# Designing a nanobody against a DUF2605 protein

The target is a DUF2605 domain-containing protein from Cyanophyceae.

Target sequence: MVPAEIPNDPELLKTILAPLLDDFSYWFERSLSALKKEQLSFMSPQEQETFMERIQQAQAEVNATKSLFNATGGHAGIEMKVLMPWHQLVRECWGVAQKNRQSKTS

Starting nanobody, numbered sequentially along its chain: QLQLVESGGGLVQAGGSMRLSCAASGFSDIFGMGWHRQAPGKQRELVAKIWLTSTEIDDSVKGRFTISRDNTKNTVYLQMNSLKVEDTAVYYCAAIAIADRGLLEYWGQGTQVTVSS

Predicted structure:
Amino acid sequence: MVPAEIPNDPELLKTILAPLLDDFSYWFERSLSALKKEQLSFMSPQEQETFMERIQQAQAEVNATKSLFNATGGHAGIEMKVLMPWHQLVRECWGVAQKNRQSKTS
Amino acid sequence: QLQLVESGGGLVQAGGSMRLSCAASGFSDIFGMGWHRQAPGKQRELVAKIWLTSTEIDDSVKGRFTISRDNTKNTVYLQMNSLKVEDTAVYYCAAIAIADRGLLEYWGQGTQVTVSS
């Protein structure tokens, strides 16, 4: 059984969430930039546009959450139901980037 | 079943190198992983942490220790070079993750690192 602790610093949740929100924003922006420059060989233009729209929506959600987090001094809660879909989308972006690199080495 | 499995600790001579590993399993999402240490008679302190991309590393080990993460294996590594006697401590793996108890910081049991002069 793995021990789990509430952090001993009451501000630790802010310390955890701030860098995580920055990382989500970074990966979504990076992914969109790459997708704007290149049509992937394994997606139709419609599939790629739909994927980009999902990323754009998530980026907007992250930016809004960062603004609220900053405006409330880090007291606004962030629900697991938004963190998990954002994390899943980042993993999808990594998978697409990997598949694209592999398609160019043959 | 949740697991944080540490390996790589032990005895090393000053100036030497050692690599710690920690593998996580049973978590829904892992957002960050890292290492803390606790020397005898001292409080536990952060050594290094890695998020999805961003890293944090304590100034006292900067340039000597490197943290890395294999996201496909949920494994974090701490490469420790130019070890000093003052690096002697129990090193704890930590994960910031979602599991059945929600979003928490989860801890391993720790591994002893002893640096002899």

All structures and outcomes here come from computational predictions assessed at the binding interface, and none is measured.

## The CDR loops and their target contacts

How should a design with Asp29Lys and Leu52Tyr rank against the starting nanobody, our baseline? Below it, with no reliable binding pose predicted. In the baseline, CDR1 Asp29 hydrogen-bonds to target His87, and CDR2 Leu52 rests against target Leu20, Asp23, Phe24 and Trp94. One substitution reverses a charge and the other adds bulk at a largely hydrophobic patch, so either could be responsible.

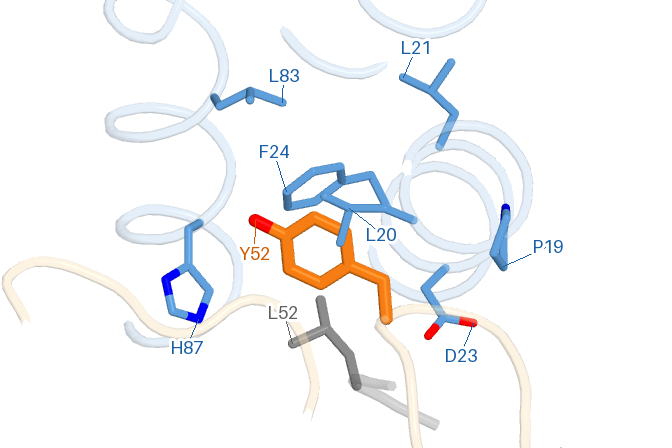
Leu52Tyr laid onto the baseline pose near target Leu20, Asp23 and Phe24, with the old side chain gray, the new one orange and target residues blue. Only one of the repeated predictions is pictured each time, with dashes for its possible hydrogen bonds; the text counts only contacts that most of the models share.

If Ile30Met and Glu105Ile are made, does binding suffer? Yes, predicted binding suffers, and the binder's placement becomes uncertain. CDR1 Ile30 only grazes target His87, while CDR3 Glu105 forms a backbone hydrogen bond with target Glu5. Isoleucine could in principle keep that bond, so the contacts do not explain the loss.

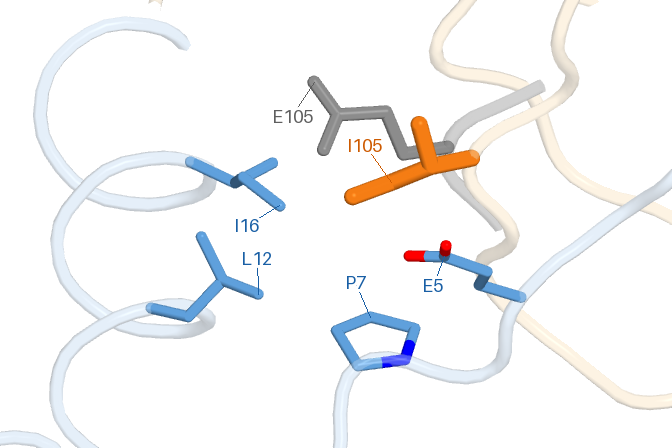
Glu105Ile with target Glu5, Pro7, Leu12 and Ile16.

How does Asp29His alone alter the interaction? The modelled interaction is diminished. Binder Asp29 both touches and hydrogen-bonds to target His87, whereas the histidine design has no dependable pose. A small, negatively charged acceptor may suit the target's imidazole ring better than a second imidazole does.

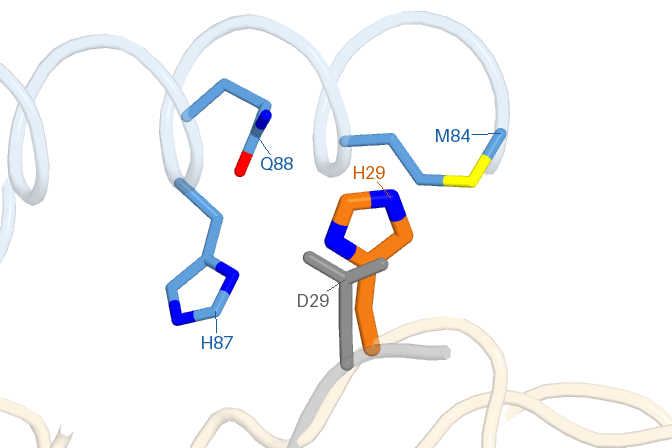
Asp29His with target Met84, His87 and Gln88.

Where does a design with Phe31Arg and Tyr106Trp rank? Below the baseline in predicted binding, with no trustworthy complex. CDR1 Phe31 lies against target Leu20, Phe24, Leu83 and His87, and CDR3 Tyr106 against target Val2 and Ala4. Burying arginine's charge among mostly nonpolar residues is a plausible cost, though the larger ring at 106 may also contribute.

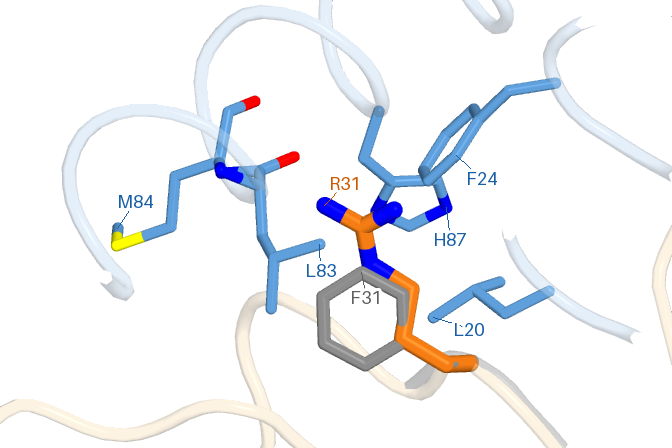
Phe31Arg laid onto the baseline pose near target Leu20, Phe24, Leu83 and His87.

Would Arg101Gly hurt binding? No, it is predicted to hold about steady, and the baseline stays. CDR3 Arg101 only brushes target Ala4, and glycine makes no lasting contact. The long, positive side chain appears to offer little net benefit.

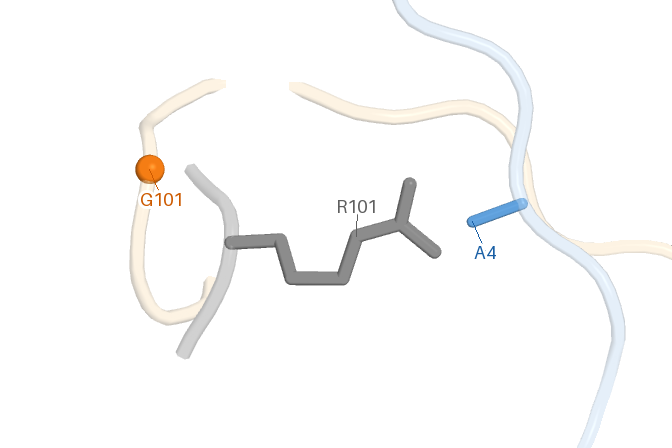
Arg101Gly with target Ala4.

What does Leu52Arg do to the interaction? It weakens the computed interaction and leaves the pose unresolved. Binder Leu52 touches target Asp23, which might seem a good partner for arginine, but also target Leu20, Phe24 and Trp94. That greasy setting probably accommodates a long, charged side chain poorly.

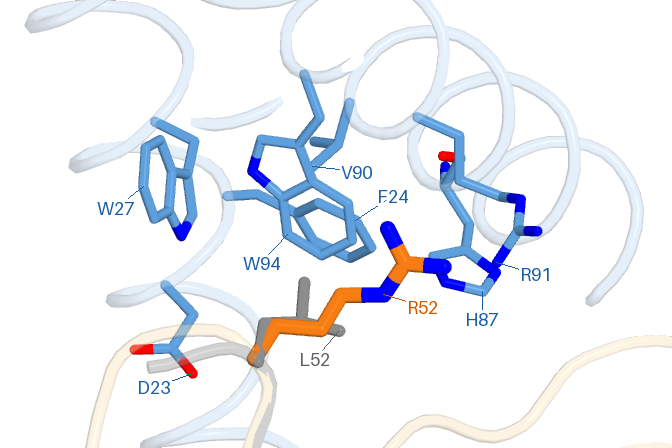
Leu52Arg laid onto the baseline pose near target Asp23, Phe24, Arg91 and Trp94.

How does Leu52Val compare with the baseline? It ranks lower, and no convincing pose is predicted. Valine remains hydrophobic but is shorter and branches closer to the backbone. It may fail to reach target Leu20, Phe24 and Trp94 as leucine does, suggesting that nonpolar character alone is insufficient.

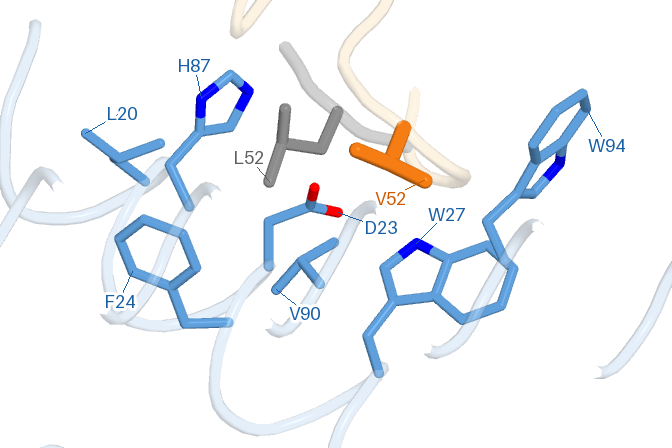
Leu52Val with target Leu20, Asp23, Phe24 and Trp94.

If Asp29Ile and Glu56Met are made together, does binding suffer? Yes, it is expected to, and the new contacts cannot be assigned reliably. Isoleucine's side chain cannot replace the hydrogen bond from binder Asp29 to target His87. CDR2 Glu56 scarcely meets target Pro19, making position 29 the likelier cause, although this pair does not isolate it.

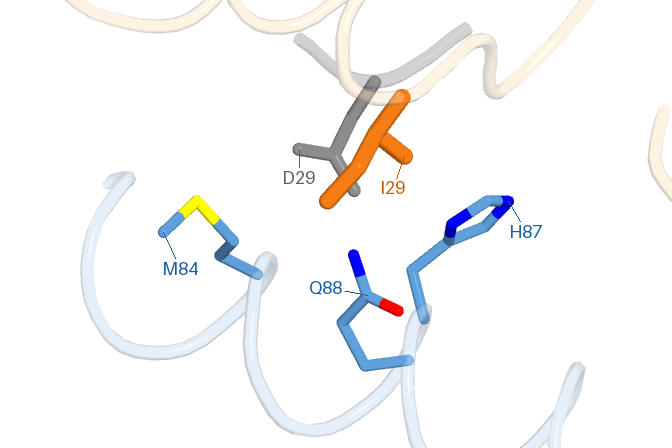
Asp29Ile with target Met84, His87 and Gln88.

How does Asp29Thr change the interaction? The predicted interaction is reduced, with no well-defined pose. Threonine is small and can form hydrogen bonds, yet it lacks aspartate's charge and shape. The contact with target His87 may need more than just a polar group.

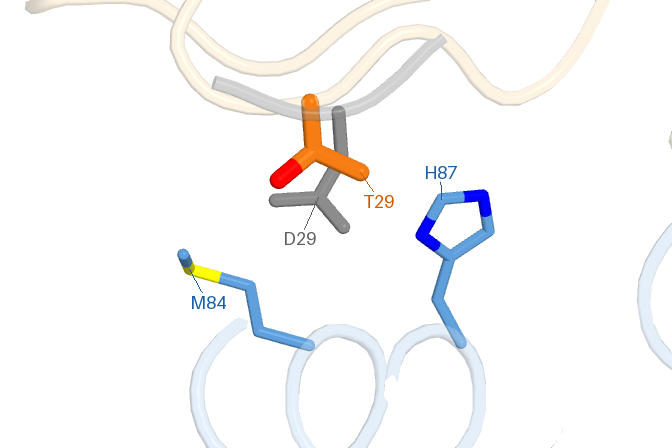
Asp29Thr with target Met84 and His87.

Where should a design with Ile30Gln and Gly102Tyr be placed? About level with the baseline in predicted binding, so neither substitution is kept. Binder Gln30 skims target His87 as isoleucine does. In CDR3, Gly102 hardly reaches target Met80, while Tyr102 leans on target Glu5.

Elsewhere, the binder gains contacts with target Met1, Ile6 and Leu83. However, binder Glu105 loses its backbone bond to target Glu5, and binder Tyr106 leaves target Val2 and Ala4. These gains and losses may cancel.

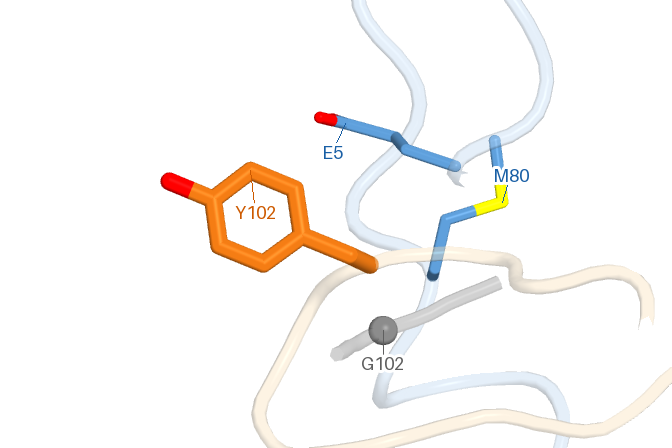
Gly102Tyr with target Glu5 and Met80.

Would binding suffer with Leu52Trp? Yes, modelled binding declines, and the complex is no longer predicted with confidence. Tryptophan offers more hydrophobic surface, but its rigid double ring may not fit where leucine meets target Leu20, Phe24 and Trp94. Together with valine, it points to a narrow size preference.

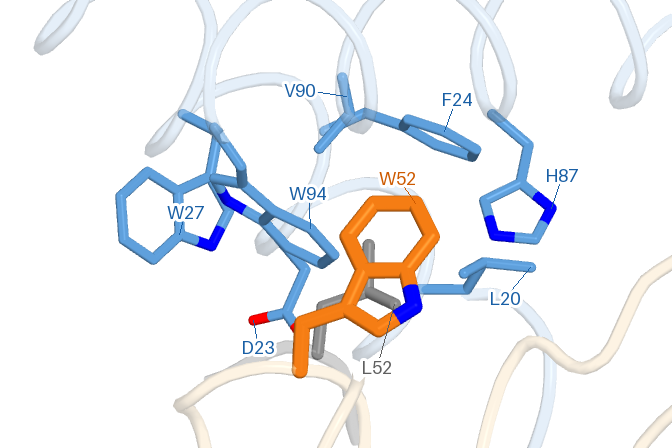
Leu52Trp with target Leu20, Phe24, Trp27 and Trp94.

What effect does Leu52Asn have on the interaction? It is diminished in the prediction, which settles on no clear pose. Asparagine is close to leucine in size but would present a polar amide to target Leu20, Phe24 and Trp94. The site seems to need both leucine's shape and its hydrophobicity.

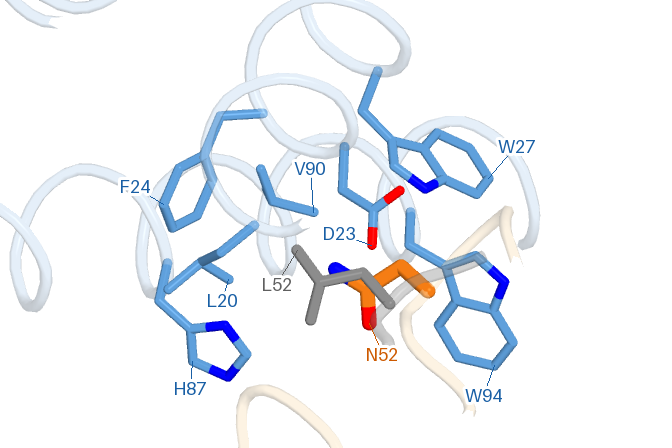
Leu52Asn with target Leu20, Asp23, Phe24 and Trp94.

How should Asp29Gln rank against the baseline? Below it, with the predicted placement in doubt. Glutamine could hydrogen-bond to target His87, but it is longer than aspartate and neutral. Every replacement tried here removes a short, acidic side chain, so charge, reach or both may matter.

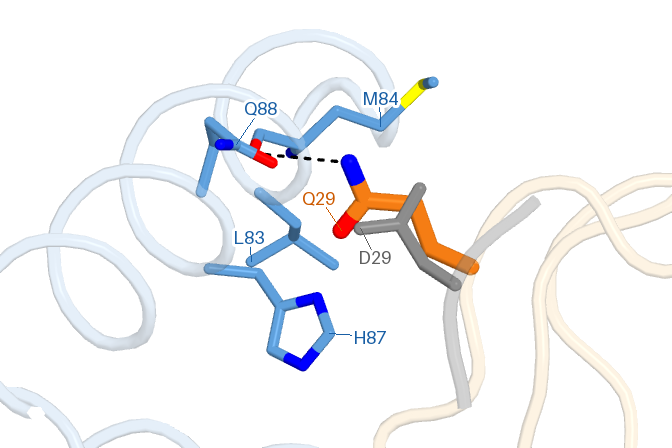
Asp29Gln with target Leu83, Met84, His87 and Gln88.

## CDR3 and the helical face

If Arg101Asp is made, does binding suffer? No, predicted binding improves greatly, and this design becomes the baseline. Binder Arg101 is at the fringe of target Ala4, and Asp101 only just reaches target Met80. The larger changes lie elsewhere: binder Phe31 adds contact with target Met84, while binder Trp51 gains packing against target Leu20 and a hydrogen bond to the backbone of target Ile16.

Meanwhile, binder Glu105 and Trp107 lose their backbone bonds to target Glu5 and Pro3, and binder Tyr106 leaves target Val2. Since glycine at 101 changes little, removing arginine seems insufficient. Aspartate may favor a different seating of the binder, though its own contact does not explain the gain.

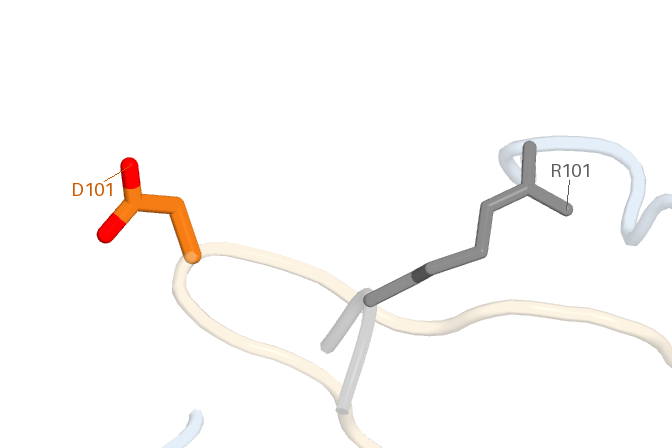
Arg101Asp with the old binder laid onto the new pose and no target residue close enough to draw.

How does Thr53Arg alter the interaction? The computed interaction is enhanced, and Arg53 joins Asp101 in the baseline. CDR2 Thr53 touches and hydrogen-bonds to target Trp27. Arginine gives up that bond, keeps the backbone hydrogen bond to target Asp23, and lies against target Asp23, Tyr26 and Trp27.

Neighboring binder Leu52 also trades its packing against target Trp27 for a backbone hydrogen bond to it. Arginine's long chain and flat, positive end probably suit this aromatic and acidic surface.

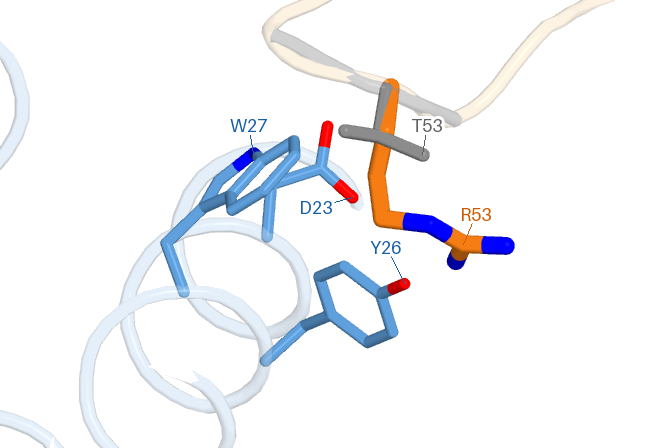
Thr53Arg with target Asp23, Tyr26 and Trp27.

Where does a design with Phe31Leu and Gly102Lys rank? Above the baseline in predicted binding, and both substitutions are carried forward. Binder Leu31 keeps phenylalanine's contacts with target Leu20 and His87 but drops those with Phe24, Leu83 and Met84. Where binder Gly102 only grazes target Met80, Lys102 rests against target Glu5 and forms a salt bridge with it.

Binder Ile30 also gains a backbone hydrogen bond to target His87, and binder Leu103 reaches target Ile16. The charge pair is an appealing explanation, but neither substitution is tested alone, so neither can take the credit.

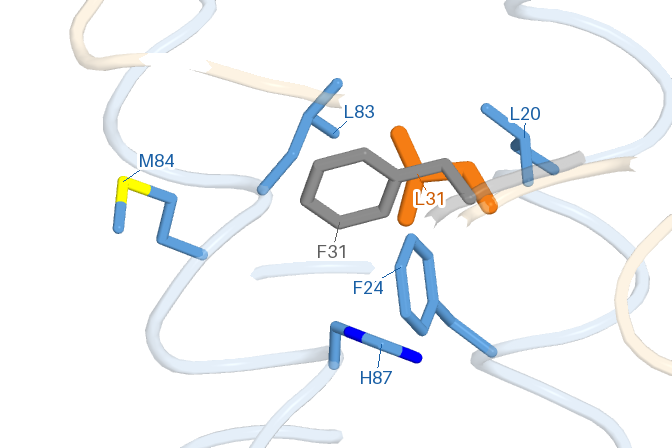
Phe31Leu with target Leu20, Phe24, Leu83, Met84 and His87.

## The target's N-terminal segment and nearby helices

Would Glu105Asp weaken binding? No, it is expected to stay about the same, and the baseline keeps glutamate. Either binder residue forms a backbone hydrogen bond with target Ala4 and touches target Ile6. Shortening the side chain while preserving its charge probably matters little because the bond runs between main chains.

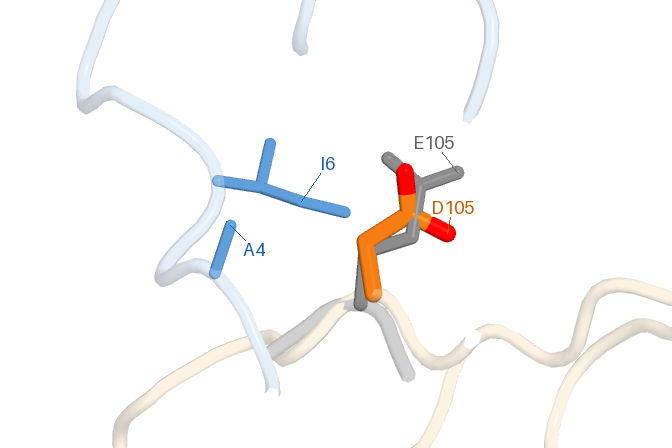
Glu105Asp with target Ala4 and Ile6.

How do Arg53Ile and Leu103Ile together affect the interaction? The predicted interaction is diminished, and neither is kept. Binder Ile53 still meets target Asp23, Tyr26 and Trp27, and binder Ile103 still meets target Ile6, Ile16 and Met80, each retaining its backbone hydrogen bond.

However, binder Ile96 loses contact with target Ile6, and binder Ile98 with target Met80. Branching nearer the backbone at 103 may disturb CDR3 packing, or losing the positive charge near target Asp23 may be costly. The pair cannot separate these possibilities.

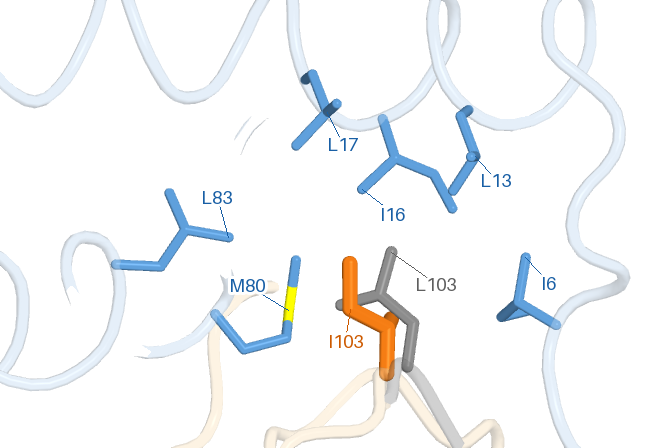
Leu103Ile with target Ile6, Leu13, Ile16 and Met80.

## The whole interface

The best design carries Phe31Leu, Thr53Arg, Arg101Asp and Gly102Lys. Its predicted binding is far better than that of the starting nanobody, and its interface is modelled with confidence.

Final sequence: QLQLVESGGGLVQAGGSMRLSCAASGFSDILGMGWHRQAPGKQRELVAKIWLRSTEIDDSVKGRFTISRDNTKNTVYLQMNSLKVEDTAVYYCAAIAIADDKLLEYWGQGTQVTVSS

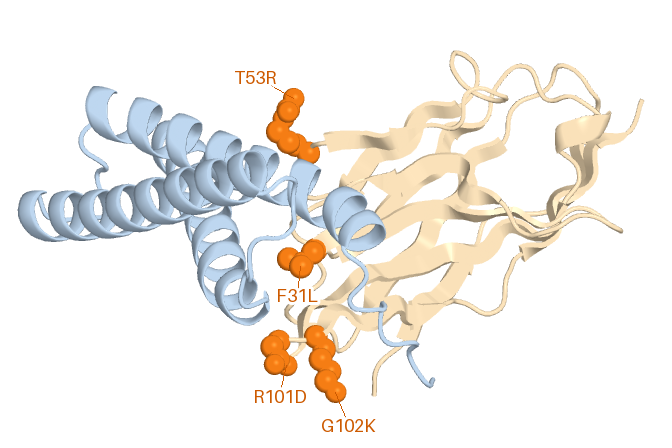
The final complex, with the target pale blue, the binder pale orange and side chains that differ from the start as orange spheres.

Against the target's helices, the predictions favor closely fitted hydrophobic side chains. Binder Leu52 meets target Leu20, Phe24 and Trp94, and smaller, larger, polar and charged replacements all fare worse. Binder Trp51, Leu31 and Ile98 extend the packing. Binder residues 52 to 54 hydrogen-bond to target Asp23, with arginine favored over threonine at 53, beside target Tyr26 and Trp27.

Along the target's N-terminal segment, the favored design pairs the backbones of binder Leu103 and Glu105 with target Ile6 and Ala4, and either acidic residue serves at 105. The predictions strongly prefer aspartate at binder position 101 despite its scant direct contact. They also favor binder Lys102 beside target Glu5, at least in combination with Leu31.

The predictions argue for keeping binder Asp29, although its replacements are tested only in the starting design and it is not among the final design's main contacts. They also argue against replacing Leu52, and against the pairs Phe31Arg with Tyr106Trp, Ile30Met with Glu105Ile, and Arg53Ile with Leu103Ile.